# Antibody Fv mutants at the YjbR interface

## The starting design

The starting design was an antibody Fv modelled against the YjbR protein, which it engaged mainly through its heavy chain. All structures and effects on binding reported here came from computation rather than experiment.

Target sequence: MRFPMDHPLTRRVREICLPFPEATEVLAHGRSTFRAGKRQFAIVGAAHDDVGAVEFIPDELERPALLERDDVFVPPYEGAYGWLALRVEPDAGDWVLLAELIDTSYRQVALQRQLRALDGG

Starting Fv: VH: EVQLVESGGGLVQPGGSLRLSCAASGFEYDSLGIHWVRQAPGKGLEWVAYIFGLINRKYYADSVKGRFTISADTSKNTAYLQMNSLRAEDTAVYYCARGGLESADAFLAFTYWGQGTLVTVSS VL: DIQMTQSPSSLSASVGDRVTITCRASQSIDDELAWYQQKPGKAPKLLIYSASSLQSGVPSRFSGSRSGTDFTLTISSLQPEDFATYYCQQGYNFSSFTFGQGTKVEIK

Structure prediction before any mutation:
Amino acid sequence: MRFPMDHPLTRRVREICLPFPEATEVLAHGRSTFRAGKRQFAIVGAAHDDVGAVEFIPDELERPALLERDDVFVPPYEGAYGWLALRVEPDAGDWVLLAELIDTSYRQVALQRQLRALDGG
Amino acid sequence: EVQLVESGGGLVQPGGSLRLSCAASGFEYDSLGIHWVRQAPGKGLEWVAYIFGLINRKYYADSVKGRFTISADTSKNTAYLQMNSLRAEDTAVYYCARGGLESADAFLAFTYWGQGTLVTVSS
Amino acid sequence: DIQMTQSPSSLSASVGDRVTITCRASQSIDDELAWYQQKPGKAPKLLIYSASSLQSGVPSRFSGSRSGTDFTLTISSLQPEDFATYYCQQGYNFSSFTFGQGTKVEIK
């Protein structure tokens, strides 16, 4: 599957993700992935239909509530590793919710030095 | 089409305060990731601060921490730099700038620049 | 902070000359290096990003290269409009961007 790095959804997610300390963007399996070092914390595009979704690692306490939402689903492949996906329209998405989910995802994979930089110190 | 416009520069005494504004227009969407970069007269470029207004993520250069505060009003596509306890060495042209959105590589460079606003800190 | 040591601080050259400017990073920054041109009284203009990618609208006589932590901006045939100051900038550490001190290019 393939999702162009210049797609409008990718542009929005990039602006959310790259300012995290030491975050990088790597194209993997035709999708933009965002890493906090070796581990990924966000992926643009689900494996099926490859548009309109962003994958993240949820807070496990929040997982049941997130799964009750109409716009949240368990993605193919990454779902087996605990990932969820939020369906997001590029021009009408809930960007604050997405940014909060991505922040939570980043914090679960980041090193202590990255968390200190994120929290100011 | 894409435009960044700074305002609010002027003459201020040491120890004084000034607030700069950066109005953004022509960008693809309403979120606001804005940098401030300054240049003292006859000197080089110095990065000052960053804000991503959607989630209020901020970073500051060590030279301004504790004295400058960056903020944003995403509904107006405007970022602000509140400068307190100003010193003579803060005298500079202040630019706002933004990275490109087409790739990570373009995002980490300053593709868009305003024309700058002059701040002079002098007795 | 990642320090960017730029050299030379100034140079004089004739129209048609090949000009090279270098920046050295104090640590590895991968390819996250940008080059800017600035003319007096104007905002900087992005020339090169990601060490070697030419920004849209920039003449092909400008090029960038990397060897380890050493980065080079080259102007293959200097033109009168290339009289300016040039800066490098690292984008590797998003929370602390840094610029080189600049290189002033003067035409003989």
């Amino acid at each position: 599957m393939r999702f162009p790095m210049d797609h409008p959804l990718t542009r929005r997610v990039r602006e959310i993700c790259l300012p995290f300390p030491e975050a990088t963007e790597v194209l993997a399996h035709g999708r933009s992935t965002f890493r906090a070092g070796k581990r990924q914390f966000a992926i643009v595009g689900a494996a099926h239909d490859d548009v309109g979704a962003v994958e993240f690692i949820p807070d496990e306490l929040e997982r049941p509530a997130l799964l009750e939402r109409d716009d949240v689903f368990v993605p193919p492949y990454e779902g087996a590793y605990g990932w969820l996906a939020l369906r997001v329209e590029p021009d009408a998405g809930d960007w604050v919710l997405l940014a909060e989910l991505i922040d939570t995802s980043y914090r679960q994979v980041a090193l202590q030095r990255q968390l200190r930089a994120l929290d100011g110190g | 089409e894409v435009q960044l416009v700074e305002s609010g520069g002027g003459l201020v005494q040491p120890g004084g305060s000034l607030r700069l504004s950066c109005a953004a227009s022509g960008f693809e969407y309403d979120s606001l990731g804005i940098h401030w970069v300054r240049q003292a007269p006859g000197k080089g470029l110095e990065w000052v601060a960053y804000i991503f207004g959607l989630i209020n993520r901020k970073y500051y250069a060590d030279s301004v921490k504790g004295r400058f505060t960056i903020s944003a009003d995403t509904s107006k596509n405007t970022a602000y730099l509140q400068m307190n306890s100003l010193r003579a060495e803060d005298t500079a042209v202040y630019y706002c700038a933004r990275g490109g959105l087409e790739s990570a590589d373009a995002f980490l460079a300053f593709t868009y620049w305003g024309q700058g606003t002059l701040v002079t800190v002098s007795s | 902070d990642i320090q960017m040591t730029q050299s030379p601080s100034s140079l004089s050259a004739s129209v048609g000359d090949r000009v090279t400017i270098t920046c050295r990073a104090s640590q590895s920054i991968d390819d996250e290096l940008a080059w800017y041109q600035q003319k007096p009284g104007k905002a900087p203009k992005l020339l090169i990003y990601s060490a070697s990618s030419l920004q849209s609208g920039v003449p092909s006589r400008f090029s960038g290269s990397r060897s380890g932590t050493d980065f080079t901006l080259t102007i293959s045939s200097l033109q009168p409009e290339d009289f300016a100051t040039y800066y490098c900038q690292q984008g590797y550490n998003f929370s602390s961007f840094t610029f080189g001190q600049g290189t002033k290019v003067e035409i003989k």

Heavy- and light-chain residues carry the prefixes H: and L: and are numbered sequentially along each chain. Unprefixed residues belong to the target.

The Fv sat over the helix bearing R11, R12, R14, E15 and I16, and over the following loop. E15 made hydrogen bonds with H:S31 and the H:G33 backbone, and a salt bridge with H:R98. H:Y29 lay against R12, and H:L101 against R11 and E15. H:Y50, H:Y59, H:F107 and L:F94 surrounded P19, while H:F52, H:L54 and H:I55 covered a hydrophobic patch formed by I16, W95, V96 and A99.

Each mutant was built on the parent sequence, the best design up to that point, and compared with it.

## Around the P19–A23 loop

Carrying H:L108R + L:D31S, the Fv was predicted to bind better than the parent sequence. H:L108, in CDR-H3, had made no stable contact, whereas the arginine, a long hydrogen-bond donor, reached the backbone of A23. H:Y29 also gained a hydrogen bond to the P8 backbone. Neither residue at L:31 engaged the target, making the arginine the likelier contributor, though it was not tested alone. Both mutations were kept.

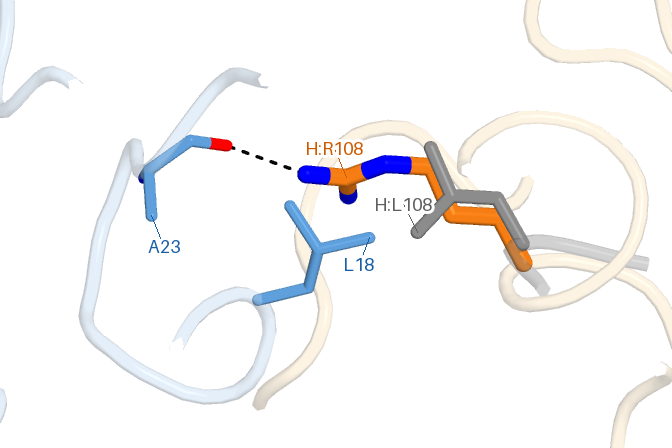
H:L108R beside L18 and A23, with the old side chain in gray, the new one in orange and target residues in blue. In every panel, a dashed line is a polar contact in that particular model; the text counts only contacts that most of the models share.

H:R57I + H:D105E + L:F97I was predicted to enhance affinity relative to the parent sequence. In CDR-H2, H:R57 had rested on F20 and L118 and formed a salt bridge with D103. Isoleucine gave up the bridge but kept that packing and added P19, while H:I55 gained contact with F20. This nonpolar surface may suit a compact hydrophobic side chain. The other two positions had no lasting target contact before or after. All three mutations were carried forward.

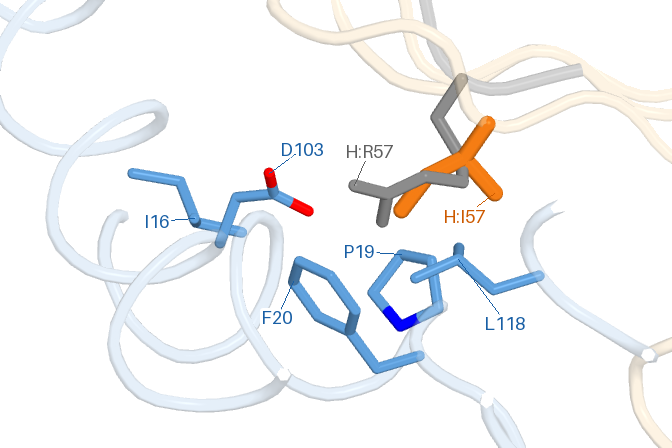
H:R57I with I16, P19, F20, D103 and L118.

The H:L32F + H:Y59R variant showed much poorer predicted binding and was discarded. H:Y59 had hydrogen-bonded to the P19 backbone, but arginine only grazed P19, P21, L118 and G121, perhaps because a flexible cation fits this largely nonpolar site poorly. H:32 brushed E15 with either side chain. The H:E28–R11 salt bridge and the H:G33–E15 hydrogen bond also disappeared.

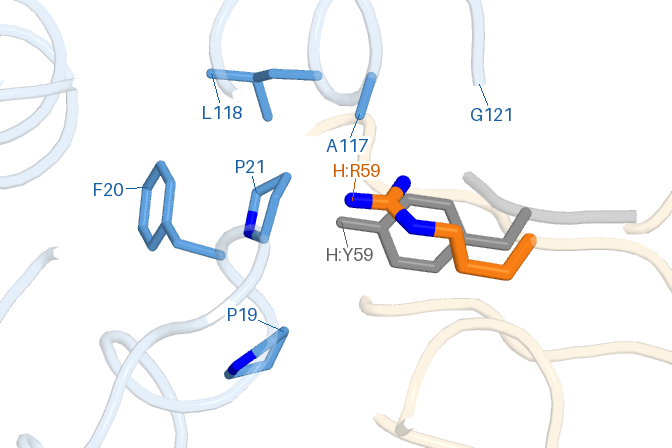
H:Y59R with P19, F20, P21, A117, L118 and G121.

## The R11–I16 helix face

The complex with the H:Y29T + H:G33Y + H:L101R variant was predicted to be far weaker than that with the parent sequence, which was retained. H:R101 preserved the leucine's contacts and formed a salt bridge with E15, but brought a positive charge close to R11. That repulsion, or the bulk of tyrosine in place of glycine, may have outweighed the gains. H:Y33 still hydrogen-bonded to E15 and now packed against it, and H:T29 stayed on R12.

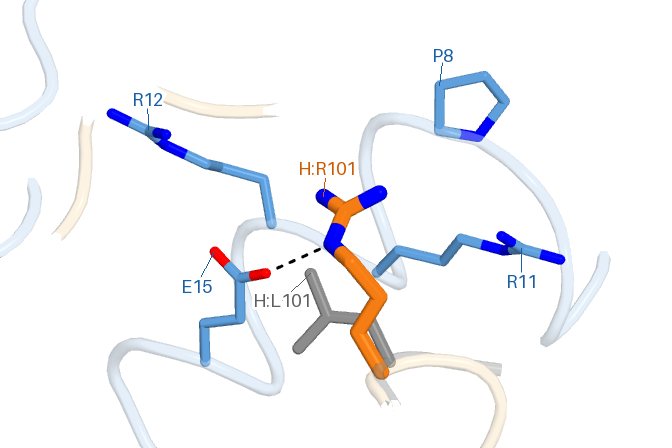
H:L101R with P8, R11, R12 and E15.

According to the model, H:L32F + H:S103N likely diminished binding, and it was not adopted. H:F32 made more contact than the leucine had, lying against R12 and hydrogen-bonding to E15 through its backbone. However, the H:E28–R11, H:Y29–R12 and H:I55–F20 contacts were lost, while H:103 remained marginal to R14. Both mutants containing H:F32 lost the H:E28 salt bridge, suggesting that the ring disturbed CDR-H1.

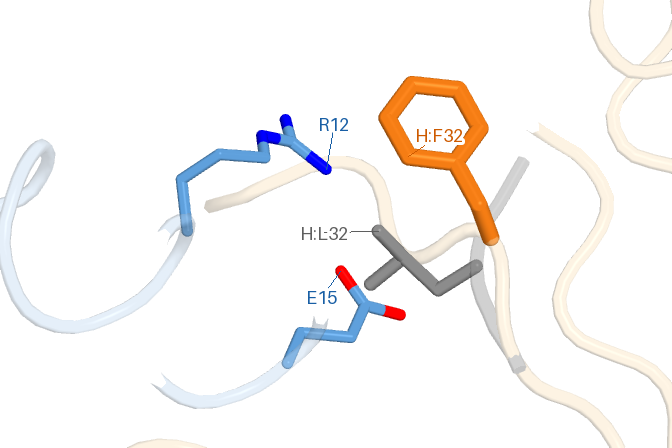
H:L32F with R12 and E15.

With H:F52M + H:R98G + H:S103D, the Fv was predicted to bind far worse, and the parent sequence stood. H:F52 had spanned E15 and I16, whereas methionine lay on I16 and P19. Glycine removed H:R98, a positive charge that only skimmed E15 in this parent, and the H:G33–E15 hydrogen bond was lost. H:D103, like the serine, scarcely reached R14. Poorer enclosure of E15 was a plausible cause.

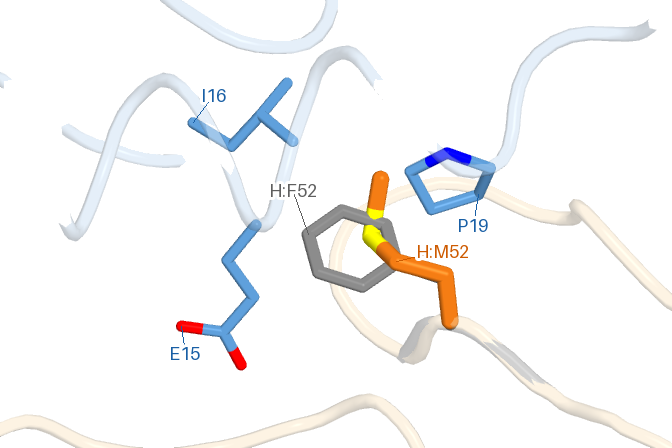
H:F52M with E15, I16 and P19.

H:E28G + H:L101F + H:S103D was predicted to reduce affinity sharply and was rejected. Glycine abolished the H:E28 salt bridge with R11. H:F101 kept the leucine's packing on R11 and backbone hydrogen bond to R14, but no longer lay against E15, and H:D103 again remained peripheral. The weakened hold on the helix apparently outweighed new H:Y59–P21 and H:R108–L18 contacts.

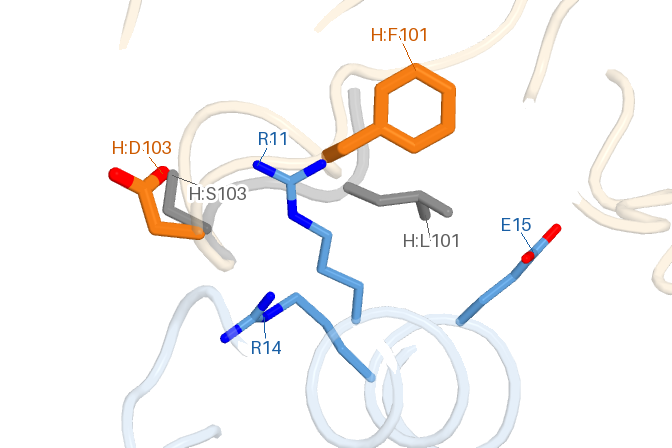
H:L101F + H:S103D with R11, R14 and E15.

## CDR-H2 and the residues around E15

The H:I57F + H:Y59M variant showed far poorer predicted binding and was set aside. In the parent sequence, H:I57 had covered P19, F20 and L118, and H:Y59 had bonded to the P19 backbone. Methionine lacks the tyrosine hydroxyl, and phenylalanine may have crowded the site. The mutant could not be placed reliably on the target, however, so these explanations remained conjecture.

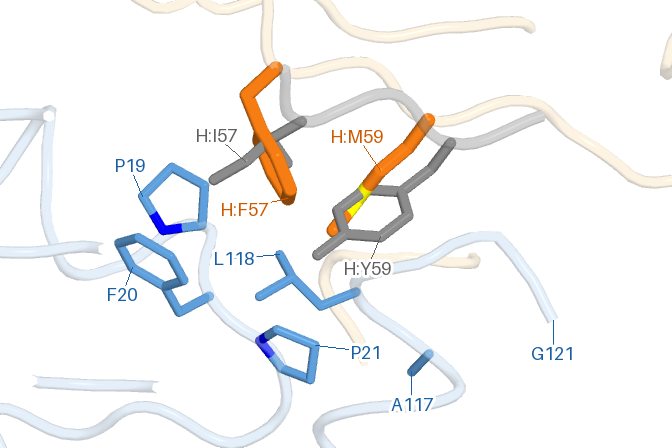
H:I57F + H:Y59M with P19, F20, P21, A117, L118 and G121.

The H:G33S + L:E32F variant was predicted to form a tighter complex and became the parent sequence. The direct contacts did not explain this: serine only brushed E15, where glycine had made a backbone hydrogen bond, and L:32 made no stable contact in either form. An indirect effect was possible, since H:F52 gained packing on P19 and H:R108 a hydrogen bond to the L18 backbone.

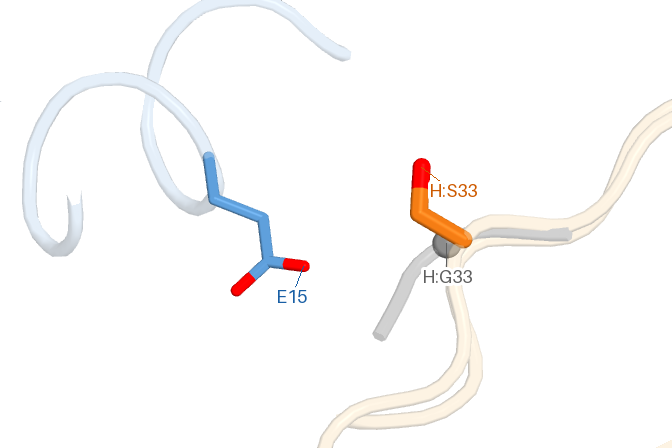
H:G33S beside E15.

In the model, H:Y29I + H:L101A + H:E102R likely diminished binding by a large margin, and it was dropped. H:I29 stayed on R12 but lost the tyrosine's hydrogen bond to P8. H:A101 kept the backbone bond to R14 but no longer covered R11 and E15. H:R102, replacing a peripheral glutamate, gained a backbone bond to R14 yet placed a positive charge near R11. Lost packing and repulsion may both have contributed.

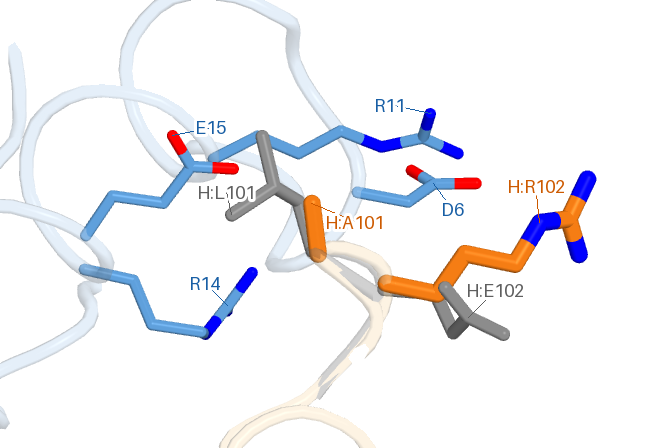
H:L101A + H:E102R with D6, R11, R14 and E15.

Bearing H:I57L + H:Y59G, the Fv was predicted to bind worse than the parent sequence, which remained in place. Leucine reproduced the isoleucine's contacts, whereas glycine lost both the hydrogen bond to P19 and the packing on P21, pointing to H:59 as the likelier cause. H:Y50 exchanged its packing on P19 for a hydrogen bond to that residue's backbone, perhaps compensating in part. The H:R108–L18 bond was lost.

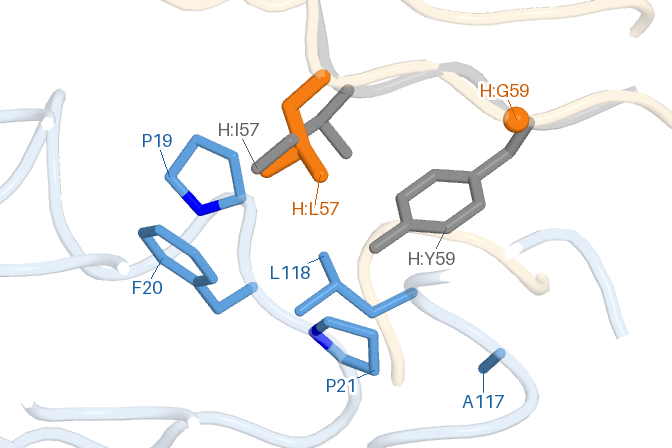
H:I57L + H:Y59G with P19, F20, P21, A117 and L118.

H:Y29A + H:F52V + H:R98N was predicted to lower affinity greatly and was not retained. Alanine lost the tyrosine's contacts with P8 and R12. Valine held P19 but not E15 or I16, and asparagine gave up the arginine's salt bridge with E15. The shorter side chains presumably left the helix poorly covered, despite gains that included an H:S33–E15 hydrogen bond.

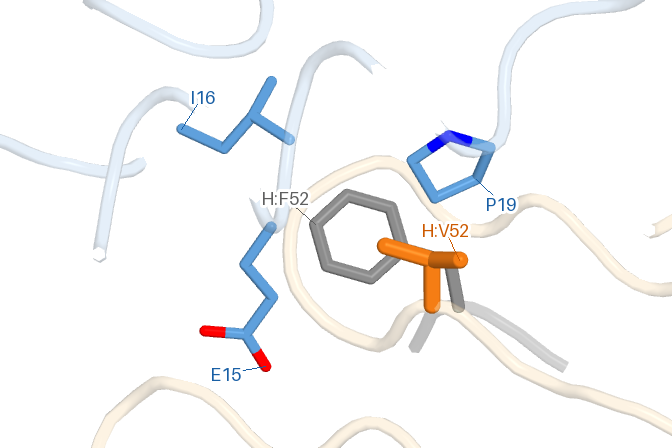
H:F52V with E15, I16 and P19.

The H:L54S + H:Y59N + H:S103R variant showed much weaker predicted binding and was discarded. Its position on the target was too uncertain for contacts to be assigned. In the parent sequence, H:L54 had rested on I16, W95 and A99, and H:Y59 had engaged P19 and P21. Smaller polar residues would be expected to cover these surfaces poorly, and an arginine replacing H:S103 might have been repelled by nearby R14.

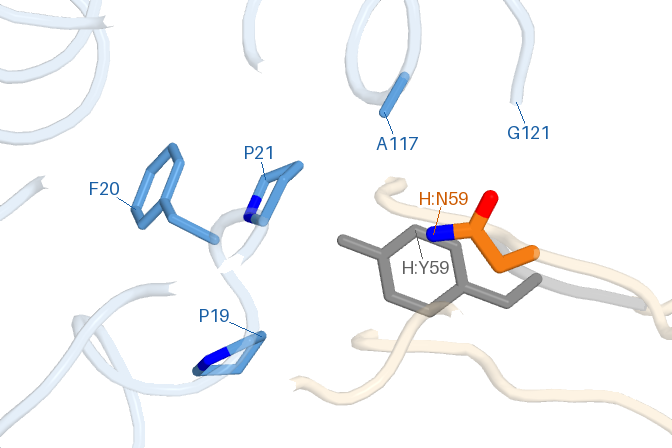
H:Y59N with P19, F20, P21, A117 and G121.

## Side chains facing R11, E15 and P19

The complex with the H:F107Y + L:F94Y variant was predicted to be about as tight as that with the parent sequence, which was kept. Both rings retained their packing, H:107 on E15, L18 and P19, and L:94 on P19. The added hydroxyls seemed tolerated, but a new hydrogen bond from H:Y107 to the E15 backbone brought no evident benefit, possibly because burying a hydroxyl costs interactions with water.

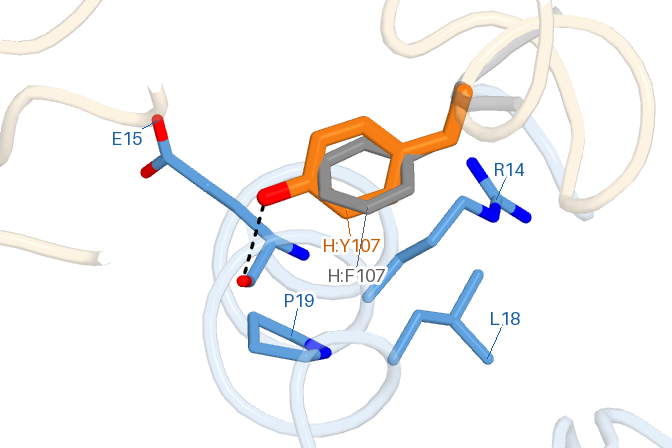
H:F107Y with R14, E15, L18 and P19.

By the model's estimate, H:Y29M + H:L101D likely had little effect on binding, and the parent sequence was unchanged. Methionine left P8 and R12 for E15, I16 and W95. Aspartate kept the leucine's contacts and formed a salt bridge with R11, but sat close to the like-charged E15. H:E28 gained a salt bridge with R12, while the H:S31–E15 and H:R108–L18 bonds were lost. Gains and losses appeared to cancel.

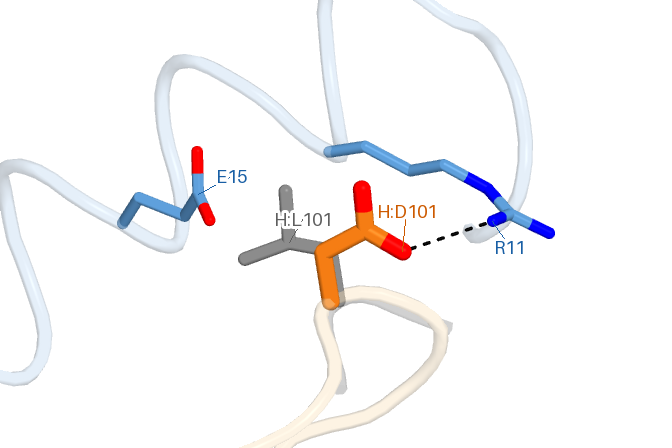
H:L101D with R11 and E15.

## The resulting interface

The best design was the parent sequence established with H:G33S + L:E32F, which also carried H:R57I, H:D105E, H:L108R, L:D31S and L:F97I. It was predicted to bind far better than the starting Fv, with a confidently modelled interface.

Final Fv: VH: EVQLVESGGGLVQPGGSLRLSCAASGFEYDSLSIHWVRQAPGKGLEWVAYIFGLINIKYYADSVKGRFTISADTSKNTAYLQMNSLRAEDTAVYYCARGGLESAEAFRAFTYWGQGTLVTVSS VL: DIQMTQSPSSLSASVGDRVTITCRASQSIDSFLAWYQQKPGKAPKLLIYSASSLQSGVPSRFSGSRSGTDFTLTISSLQPEDFATYYCQQGYNFSSITFGQGTKVEIK

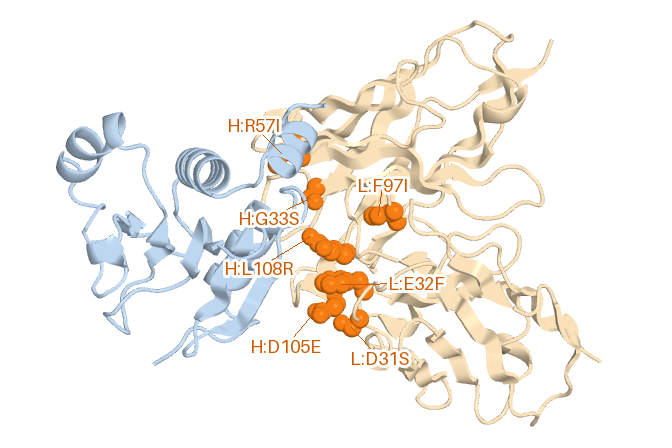
The whole final complex, with the target in pale blue, the Fv in pale orange and side chains differing from the start as orange spheres.

Because mutations were made in combination, preferences at single positions remained inferences. On the helix, the predictions favored acidic residues facing R11 and R12 (H:E28 and H:D30), H:Y29 against R12, and H:S31, H:F52 and H:R98 around E15. A small residue suited H:33. At H:101, between oppositely charged R11 and E15, leucine covered both, and aspartate was tolerated alongside H:M29.

On the nonpolar surface, the predictions favored aliphatic side chains at H:54, H:55 and H:57, and aromatic rings around P19 at H:50, H:52, H:59, H:107 and L:94. H:Y59 and H:R108 supplied hydrogen bonds to the exposed backbone of L18, P19 and A23.

The changes to avoid, each seen only in mutants with poorer predicted binding, were replacing H:Y59, removing H:F52 and H:R98 together, introducing phenylalanine at H:32, shortening H:29 or H:54, and placing positive charge near R11.